# Side-chain changes in an antibody Fv against a DUF2288 domain-containing protein

A tryptophan on a strand, flanked by valine, leucine, phenylalanine and methionine, marks the site addressed here on a DUF2288 domain-containing protein. The target sequence may represent one domain of that protein.

Target: MSSPQSPEEIKAKLNLETSRIHWHELQTYYARGQVVRVAPELDLLNVAAQLAADNKAQFEHWMSGGQVGEVAPDLARAWYDRNAELWAVVIAPWVLVQDRSGERLH

Starting Fv: VH: QVQLVQSGAEVKKPGASVKVSCKASGYTFTSPYISWVRQAPGQGLEWMGWINPYSGETNYAQKLQGRVTMTTDTSTSTAYMELRSLRSDDTAVYYCARGRSFFPSLLGLWGRGTLVTVSS VL: DIQMTQSPSSVSASVGDRVTITCRASQGIYLFLAWYQQKPGKAPKLLIYAADSLESGVPSRFSGSGSGTDFTLTISSLQPEDFATYYCQQLFDYPLTFGGGTKVEIK

All structures and effects described are computed predictions, and none has been checked by experiment. Antibody residues carry H: (heavy chain) or L: (light chain) and are numbered sequentially along each chain; unprefixed residues belong to the target. Each mutant is built on, and compared with, the parent, meaning the best design up to that point.

## 1. H:Pro104Ala

In CDR-H3, H:Pro104 rests against Tyr30, Glu70 and Pro73. Changing it to alanine is expected to hurt. Alanine only grazes Glu70, and H:Tyr33 loses its hydrogen bond to that residue. The proline ring probably supplies both contact surface and loop rigidity.

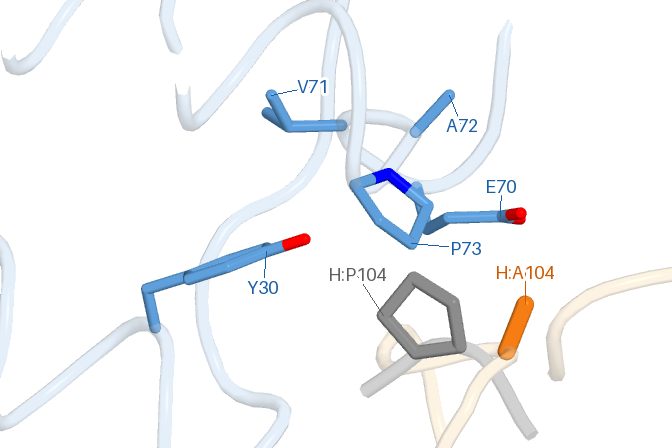
H:Pro104Ala near Tyr30, Glu70 and Pro73, with the old side chain gray, the new one orange and target residues blue. Dashes in these pictures mark polar contacts in a single prediction; the description keeps to bonds found in a majority of the models.

## 2. H:Ser101Gly and L:Leu96Phe

H:Ser101 lies against Gly33, while L:Leu96 in CDR-L3 has no lasting contact. The modelled interface improves, and this mutant becomes the parent. Glycine hardly meets Gly33, but neighbouring H:Arg100 now hydrogen-bonds to the Arg32 backbone. L:Phe96 and H:Trp50 reach Pro73 as H:Pro104 leaves it. Aromatic rings suit proline's surface and glycine may relax the loop, though their contributions cannot be separated.

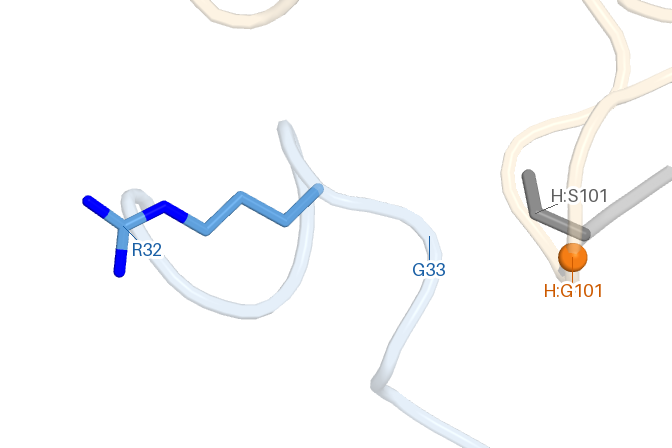
H:Ser101Gly beside Arg32 and Gly33.

## 3. H:Phe102Leu and L:Phe32Trp

H:Phe102 contacts Val36, Met63, Gly69, Glu70 and Trp94, and forms a backbone-to-backbone hydrogen bond with Gly33. L:Phe32 in CDR-L1 covers Tyr30 and Ala31. Together the changes are expected to hurt greatly. Leucine keeps the backbone bond but misses Met63; tryptophan hydrogen-bonds to Gln27 and reaches Ala76 but leaves Ala31. Either an underfilled hydrophobic patch or an oversized ring could be responsible.

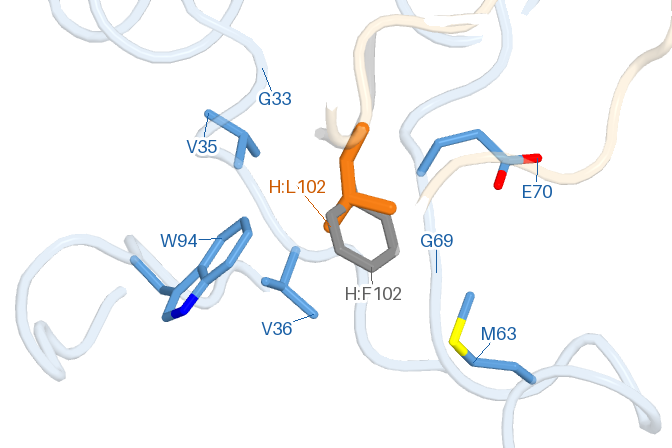
H:Phe102Leu among Gly33, Val36, Met63 and Trp94.

## 4. H:Phe102Ile and L:Phe32Met

The same phenylalanines, one by Trp94 and the other over Tyr30 and Ala31, both become non-aromatic. The modelled interface deteriorates sharply. The antibody can no longer be placed reliably, so new contacts cannot be assigned. Side-chain shape may matter here, since both replacements remain hydrophobic.

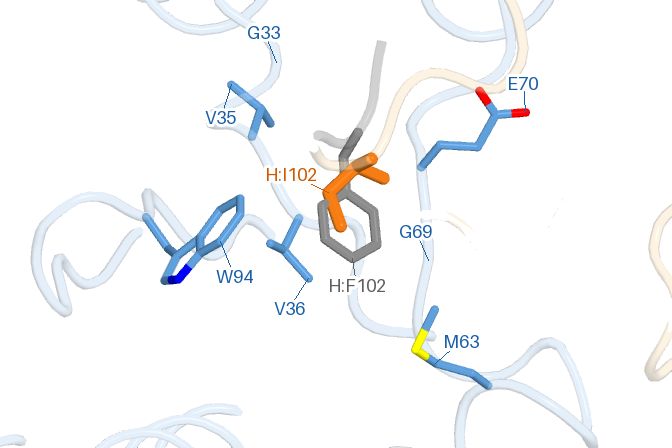
H:Phe102Ile with Val36, Met63 and Trp94.

## 5. H:Tyr54Asp, H:Phe102Met and L:Tyr94Phe

H:Tyr54 in CDR-H2 leans on Met63 and Ser64, H:Phe102 occupies the Trp94 patch, and L:Tyr94 meets Pro73. This combination is expected to hurt. Aspartate disengages, and methionine loses Val36, Met63, Trp94 and the Gly33 hydrogen bond. L:Phe94 keeps Pro73 and adds Arg77, so the lost heavy-chain packing is the likelier cause.

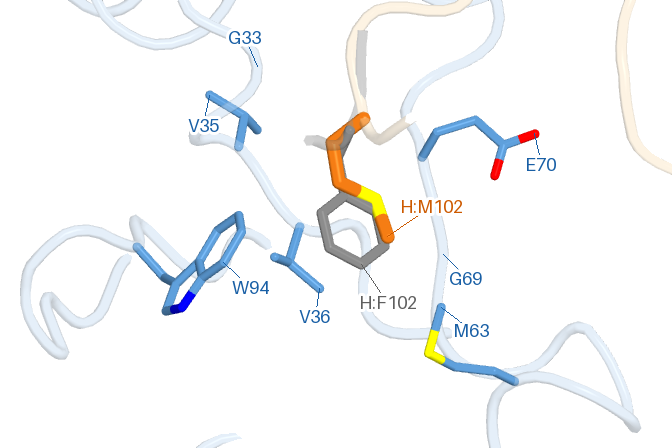
H:Phe102Met with Gly33, Val36, Glu70 and Trp94.

## 6. L:Ala50Asn

L:Ala50 in CDR-L2 sits against the helical residue Ala31. With this change alone, the modelled interface deteriorates severely and no dependable binding arrangement emerges. A larger, polar amide is probably hard to accommodate against a methyl group that offers no hydrogen-bond partner.

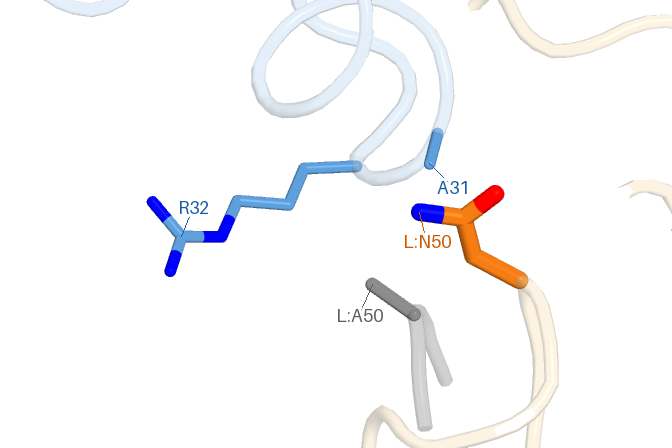
L:Ala50Asn next to Ala31 and Arg32.

## 7. H:Tyr33Gly, H:Phe103Met and L:Leu31Lys

H:Tyr33 in CDR-H1 contacts Glu70, H:Phe103 covers Tyr30 and Ala31, and L:Leu31 touches Thr28 and Ala31. A large deterioration of the modelled interface follows, leaving the antibody's position uncertain. Removing the tyrosine ring or bringing a positive charge near Arg32 could contribute, but no change is isolated.

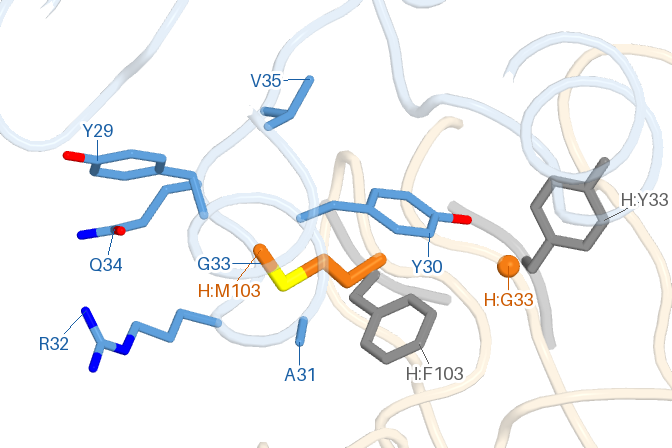
H:Phe103Met and H:Tyr33Gly, with the mutant laid onto the parent's pose near Tyr30, Ala31 and Gly33.

## 8. L:Leu31Val

Here L:Leu31, which touches Thr28 and Ala31, is shortened on its own. The modelled interface is essentially unchanged, and the parent is kept. Valine just brushes Ala31, while L:Ala50 gains contact with Arg32. Leucine's extra reach appears dispensable.

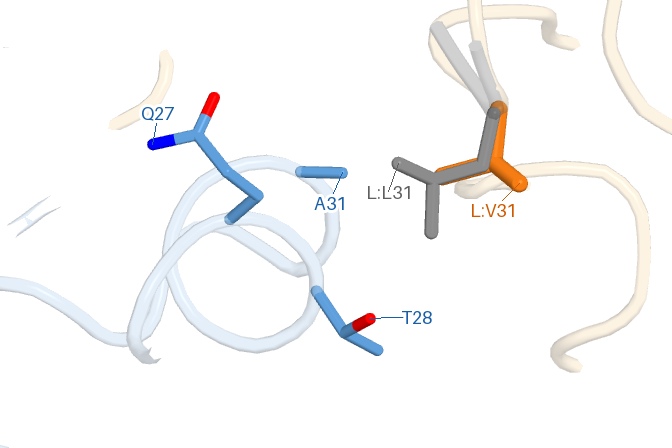
L:Leu31Val near Gln27, Thr28 and Ala31.

## 9. H:Tyr33Arg, L:Phe32Ser and L:Phe92Trp

H:Tyr33 lies against Glu70 and L:Phe32 against Tyr30 and Ala31; L:Phe92 has no persistent partner in this parent. The set is expected to hurt considerably. Arginine forms a salt bridge with Glu70 and tryptophan reaches Tyr80, but serine scarcely meets Ala31, and H:Phe29 slips from Leu51 and Trp94. The new contacts apparently fail to repay the lost hydrophobic burial.

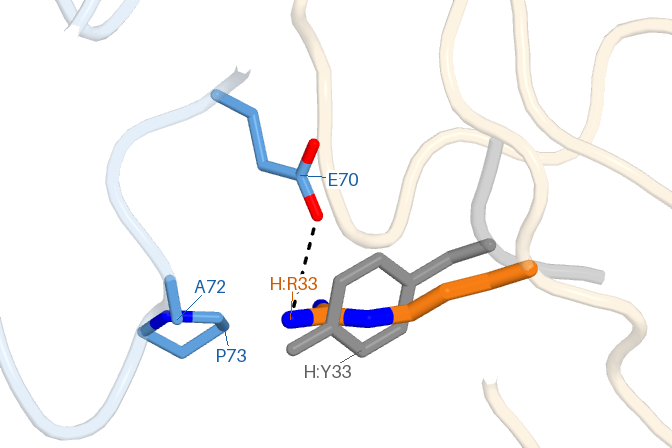
H:Tyr33Arg with Glu70, Ala72 and Pro73.

## 10. L:Phe32His and L:Ala50Ile

Both original residues touch Ala31, and L:Phe32 also meets Tyr30. The modelled interface deteriorates. Histidine keeps Tyr30 and hydrogen-bonds to Gln27 but leaves Ala31, which isoleucine still contacts. L:Leu31 also loses Ala31, and L:Ser53 loses its hydrogen bond to Arg32. Added bulk at L:50 or polarity at L:32 may disturb the fit along this helix.

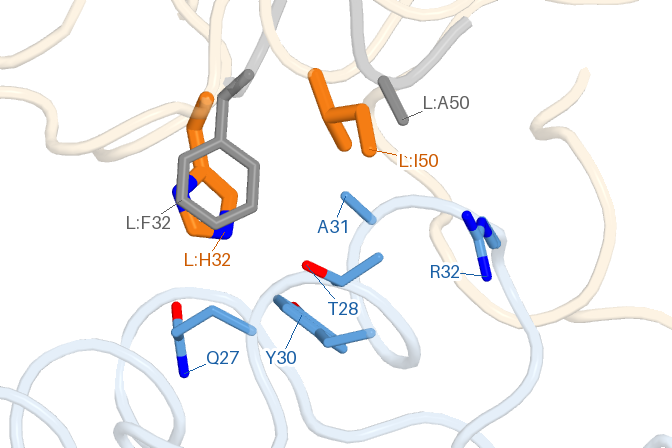
L:Phe32His and L:Ala50Ile along Gln27, Tyr30, Ala31 and Arg32.

## 11. H:Phe29Gln, H:Phe103Asn and L:Tyr49Glu

H:Phe29 in CDR-H1 nestles among Leu51, Phe59, Met63 and Trp94. H:Phe103 covers Tyr30 and Ala31, and framework residue L:Tyr49 lies along Arg32. Replacing these rings with polar groups is expected to hurt. Glutamine hydrogen-bonds to Asp54 and asparagine to the Ala31 backbone, while glutamate touches Arg32 without forming a salt bridge. Such bonds compete with water and probably return less than the packing they replace.

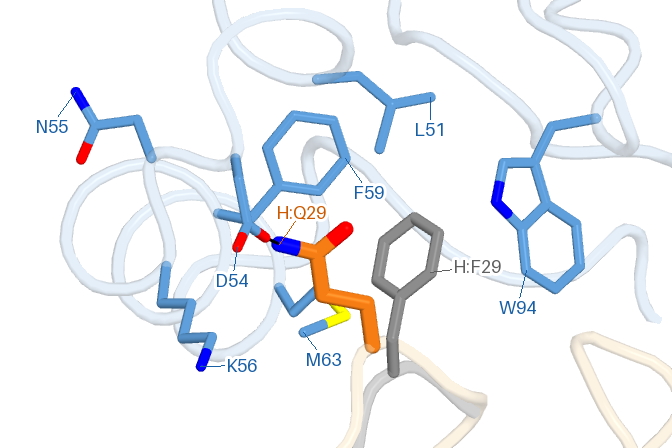
H:Phe29Gln among Leu51, Asp54, Phe59 and Trp94.

## 12. L:Leu31Ile

L:Leu31, against Thr28 and Ala31, is exchanged for its isomer. No appreciable effect is expected, and the parent stands. Isoleucine retains only Ala31, and L:Tyr30 gains Gln27. As with valine, the Thr28 contact seems to matter little.

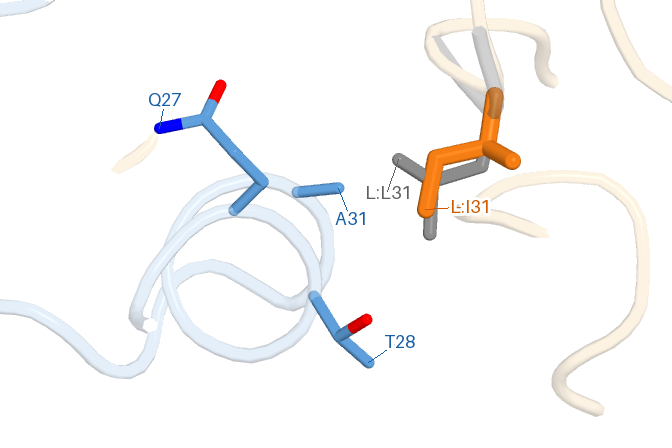
L:Leu31Ile beside Thr28 and Ala31.

## 13. L:Tyr30Thr

In the current parent, L:Tyr30 in CDR-L1 rests on Tyr80 and hydrogen-bonds to it. Threonine is expected to help, and the mutant is carried forward. It makes no consistent contact in this model, so the contacts do not explain the gain. A smaller side chain may simply let the loop settle more easily.

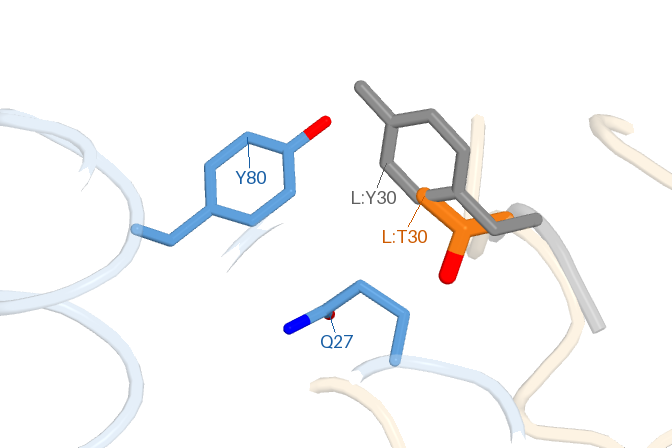
L:Tyr30Thr near Gln27 and Tyr80.

## 14. H:Phe29Tyr, H:Asn52Val and H:Tyr54Val

H:Phe29 contacts Val36, Leu51, Phe59, Met63 and Trp94. H:Asn52 skims Glu70, and H:Tyr54 meets Met63 and Ser64. With these changes the modelled interface deteriorates. H:Tyr29 hydrogen-bonds to Asp54 but gives up Val36 and Met63, H:Val52 is out of contact, and H:Val54 keeps only Ser64. Reduced coverage of Met63 is one plausible cause.

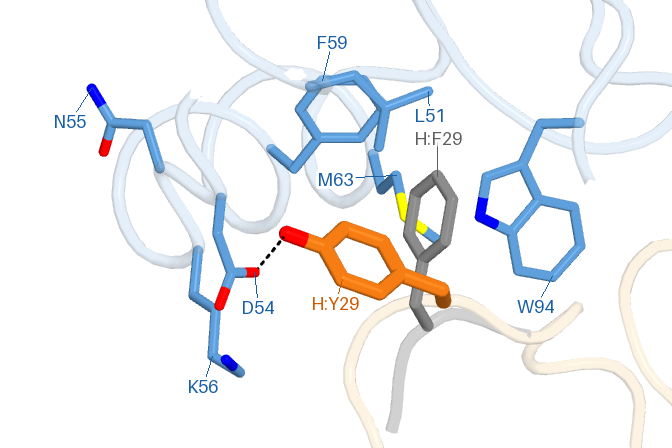
H:Phe29Tyr with Leu51, Asp54, Phe59 and Met63.

## 15. H:Phe29Arg, H:Ser31Asp and H:Phe102Leu

Both phenylalanines contact Val36, Met63 and Trp94, while H:Ser31 hydrogen-bonds to Glu70. This mutant is expected to hurt substantially. Arginine abandons the hydrophobic patch for a salt bridge with Glu60. Aspartate loses Glu70, possibly through charge repulsion, and leucine loses Val36, Met63 and the Gly33 hydrogen bond. Much of the nonpolar surface is probably left uncovered.

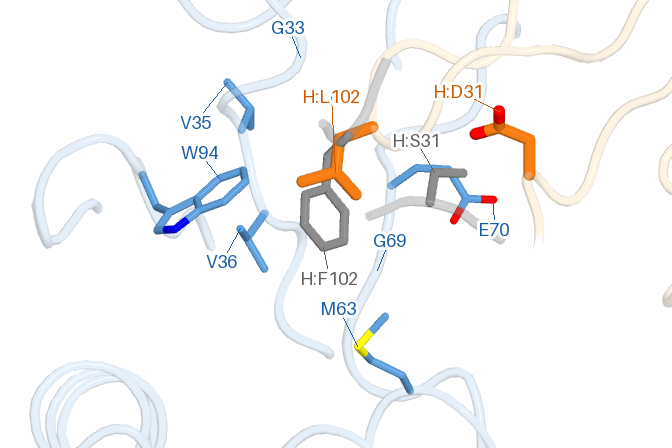
H:Phe102Leu and H:Ser31Asp near Val36, Met63, Glu70 and Trp94.

## 16. H:Phe103Leu, H:Gly108Glu and L:Phe32Leu

H:Phe103 and L:Phe32 share Tyr30 and Ala31, whereas H:Gly108 in CDR-H3 has no regular contact. The modelled interface improves, making this the new parent. Both leucines preserve the contacts of the rings they replace, and glutamate stays off the target. H:Phe29 shifts from Met63 and Trp94 toward Asp54 and Lys56, while H:Thr30 takes up Trp94. Leucines may fit this helix more comfortably, although no single change can be credited.

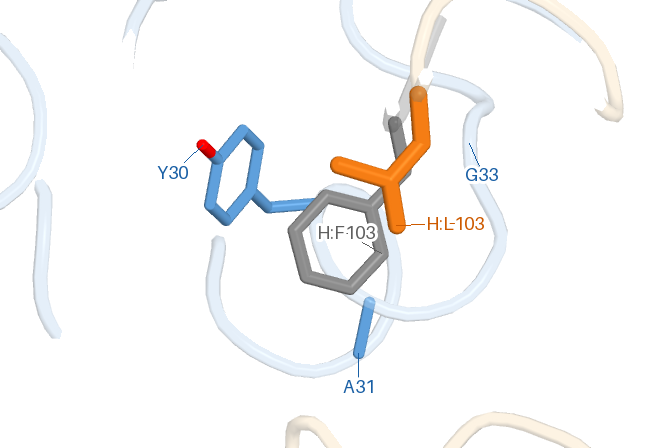
H:Phe103Leu against Tyr30, Ala31 and Gly33.

## 17. H:Tyr27Phe, H:Tyr54Gln and H:Leu103Ile

H:Tyr27 in CDR-H1 is by now disengaged. H:Tyr54 hydrogen-bonds to Glu60 and lies over Met63 and Ser64, and H:Leu103 covers Tyr30 and Ala31. The changes are expected to hurt markedly. H:Phe27 reaches Glu60 and Met63, and H:Phe29 returns to Met63 and Trp94, but glutamine keeps only Ser64 and isoleucine trades Tyr30 for Gly33. The losses at H:54 and H:103 presumably outweigh those gains.

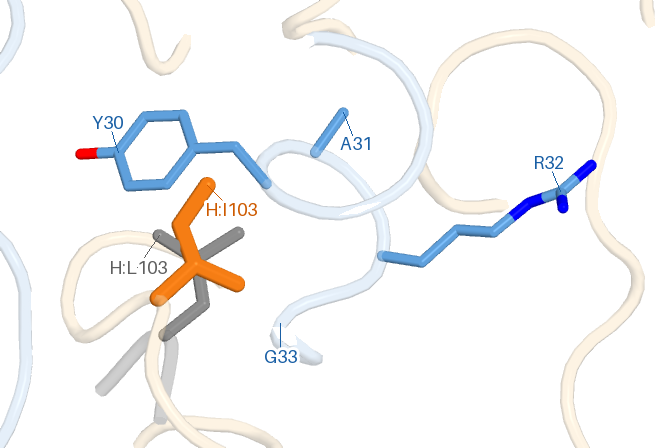
H:Leu103Ile with Tyr30, Ala31, Arg32 and Gly33.

## The final design

Mutant 16 is the best overall, with a confidently modelled interface predicted to be much better than the starting one. It carries H:Ser101Gly, H:Phe103Leu, H:Gly108Glu, L:Tyr30Thr, L:Phe32Leu and L:Leu96Phe.

Final Fv: VH: QVQLVQSGAEVKKPGASVKVSCKASGYTFTSPYISWVRQAPGQGLEWMGWINPYSGETNYAQKLQGRVTMTTDTSTSTAYMELRSLRSDDTAVYYCARGRGFLPSLLELWGRGTLVTVSS VL: DIQMTQSPSSVSASVGDRVTITCRASQGITLLLAWYQQKPGKAPKLLIYAADSLESGVPSRFSGSGSGTDFTLTISSLQPEDFATYYCQQLFDYPFTFGGGTKVEIK

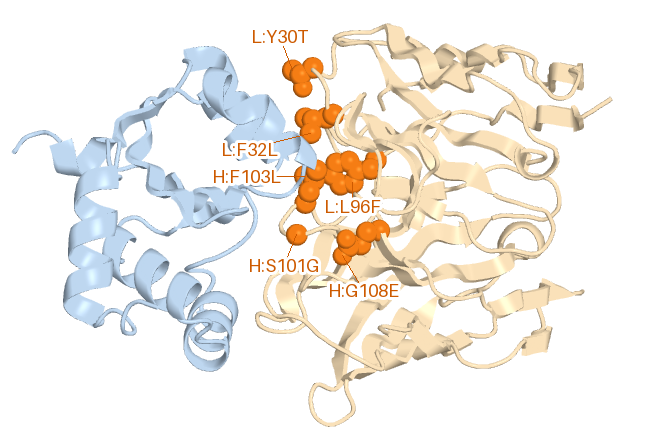
The whole final complex, with the target pale blue, the antibody pale orange and side chains that differ from the start as orange spheres.

## What the target wants from a binder

The predictions favor aromatic coverage of the hydrophobic surface around Trp94: H:Phe102 against Val36, Met63 and Trp94 with its backbone bonded to Gly33, H:Phe29 against Leu51 and Phe59, and H:Tyr54 over Glu60, Met63 and Ser64. H:Tyr33 and H:Pro104 meet Glu70. Every mutant replacing one of these fares worse, although only the proline is changed alone.

At Tyr30 and Ala31, the models favor compact nonpolar side chains: leucine at H:103 and L:32, and alanine at L:50. L:31 accepts leucine, valine or isoleucine, and L:30 does better with threonine than tyrosine. The favored design also pairs glycine at H:101 with L:Phe96 against Pro73, and retains a salt bridge from L:Asp93 to Arg77 and a hydrogen bond from L:Ser53 to Arg32.

The predictions disfavor asparagine at L:50 and, more broadly, exchanging hydrophobic packing for polar contacts. New bonds to Gln27, Asp54, Glu60 or Glu70 do not rescue the mutants that give up that packing.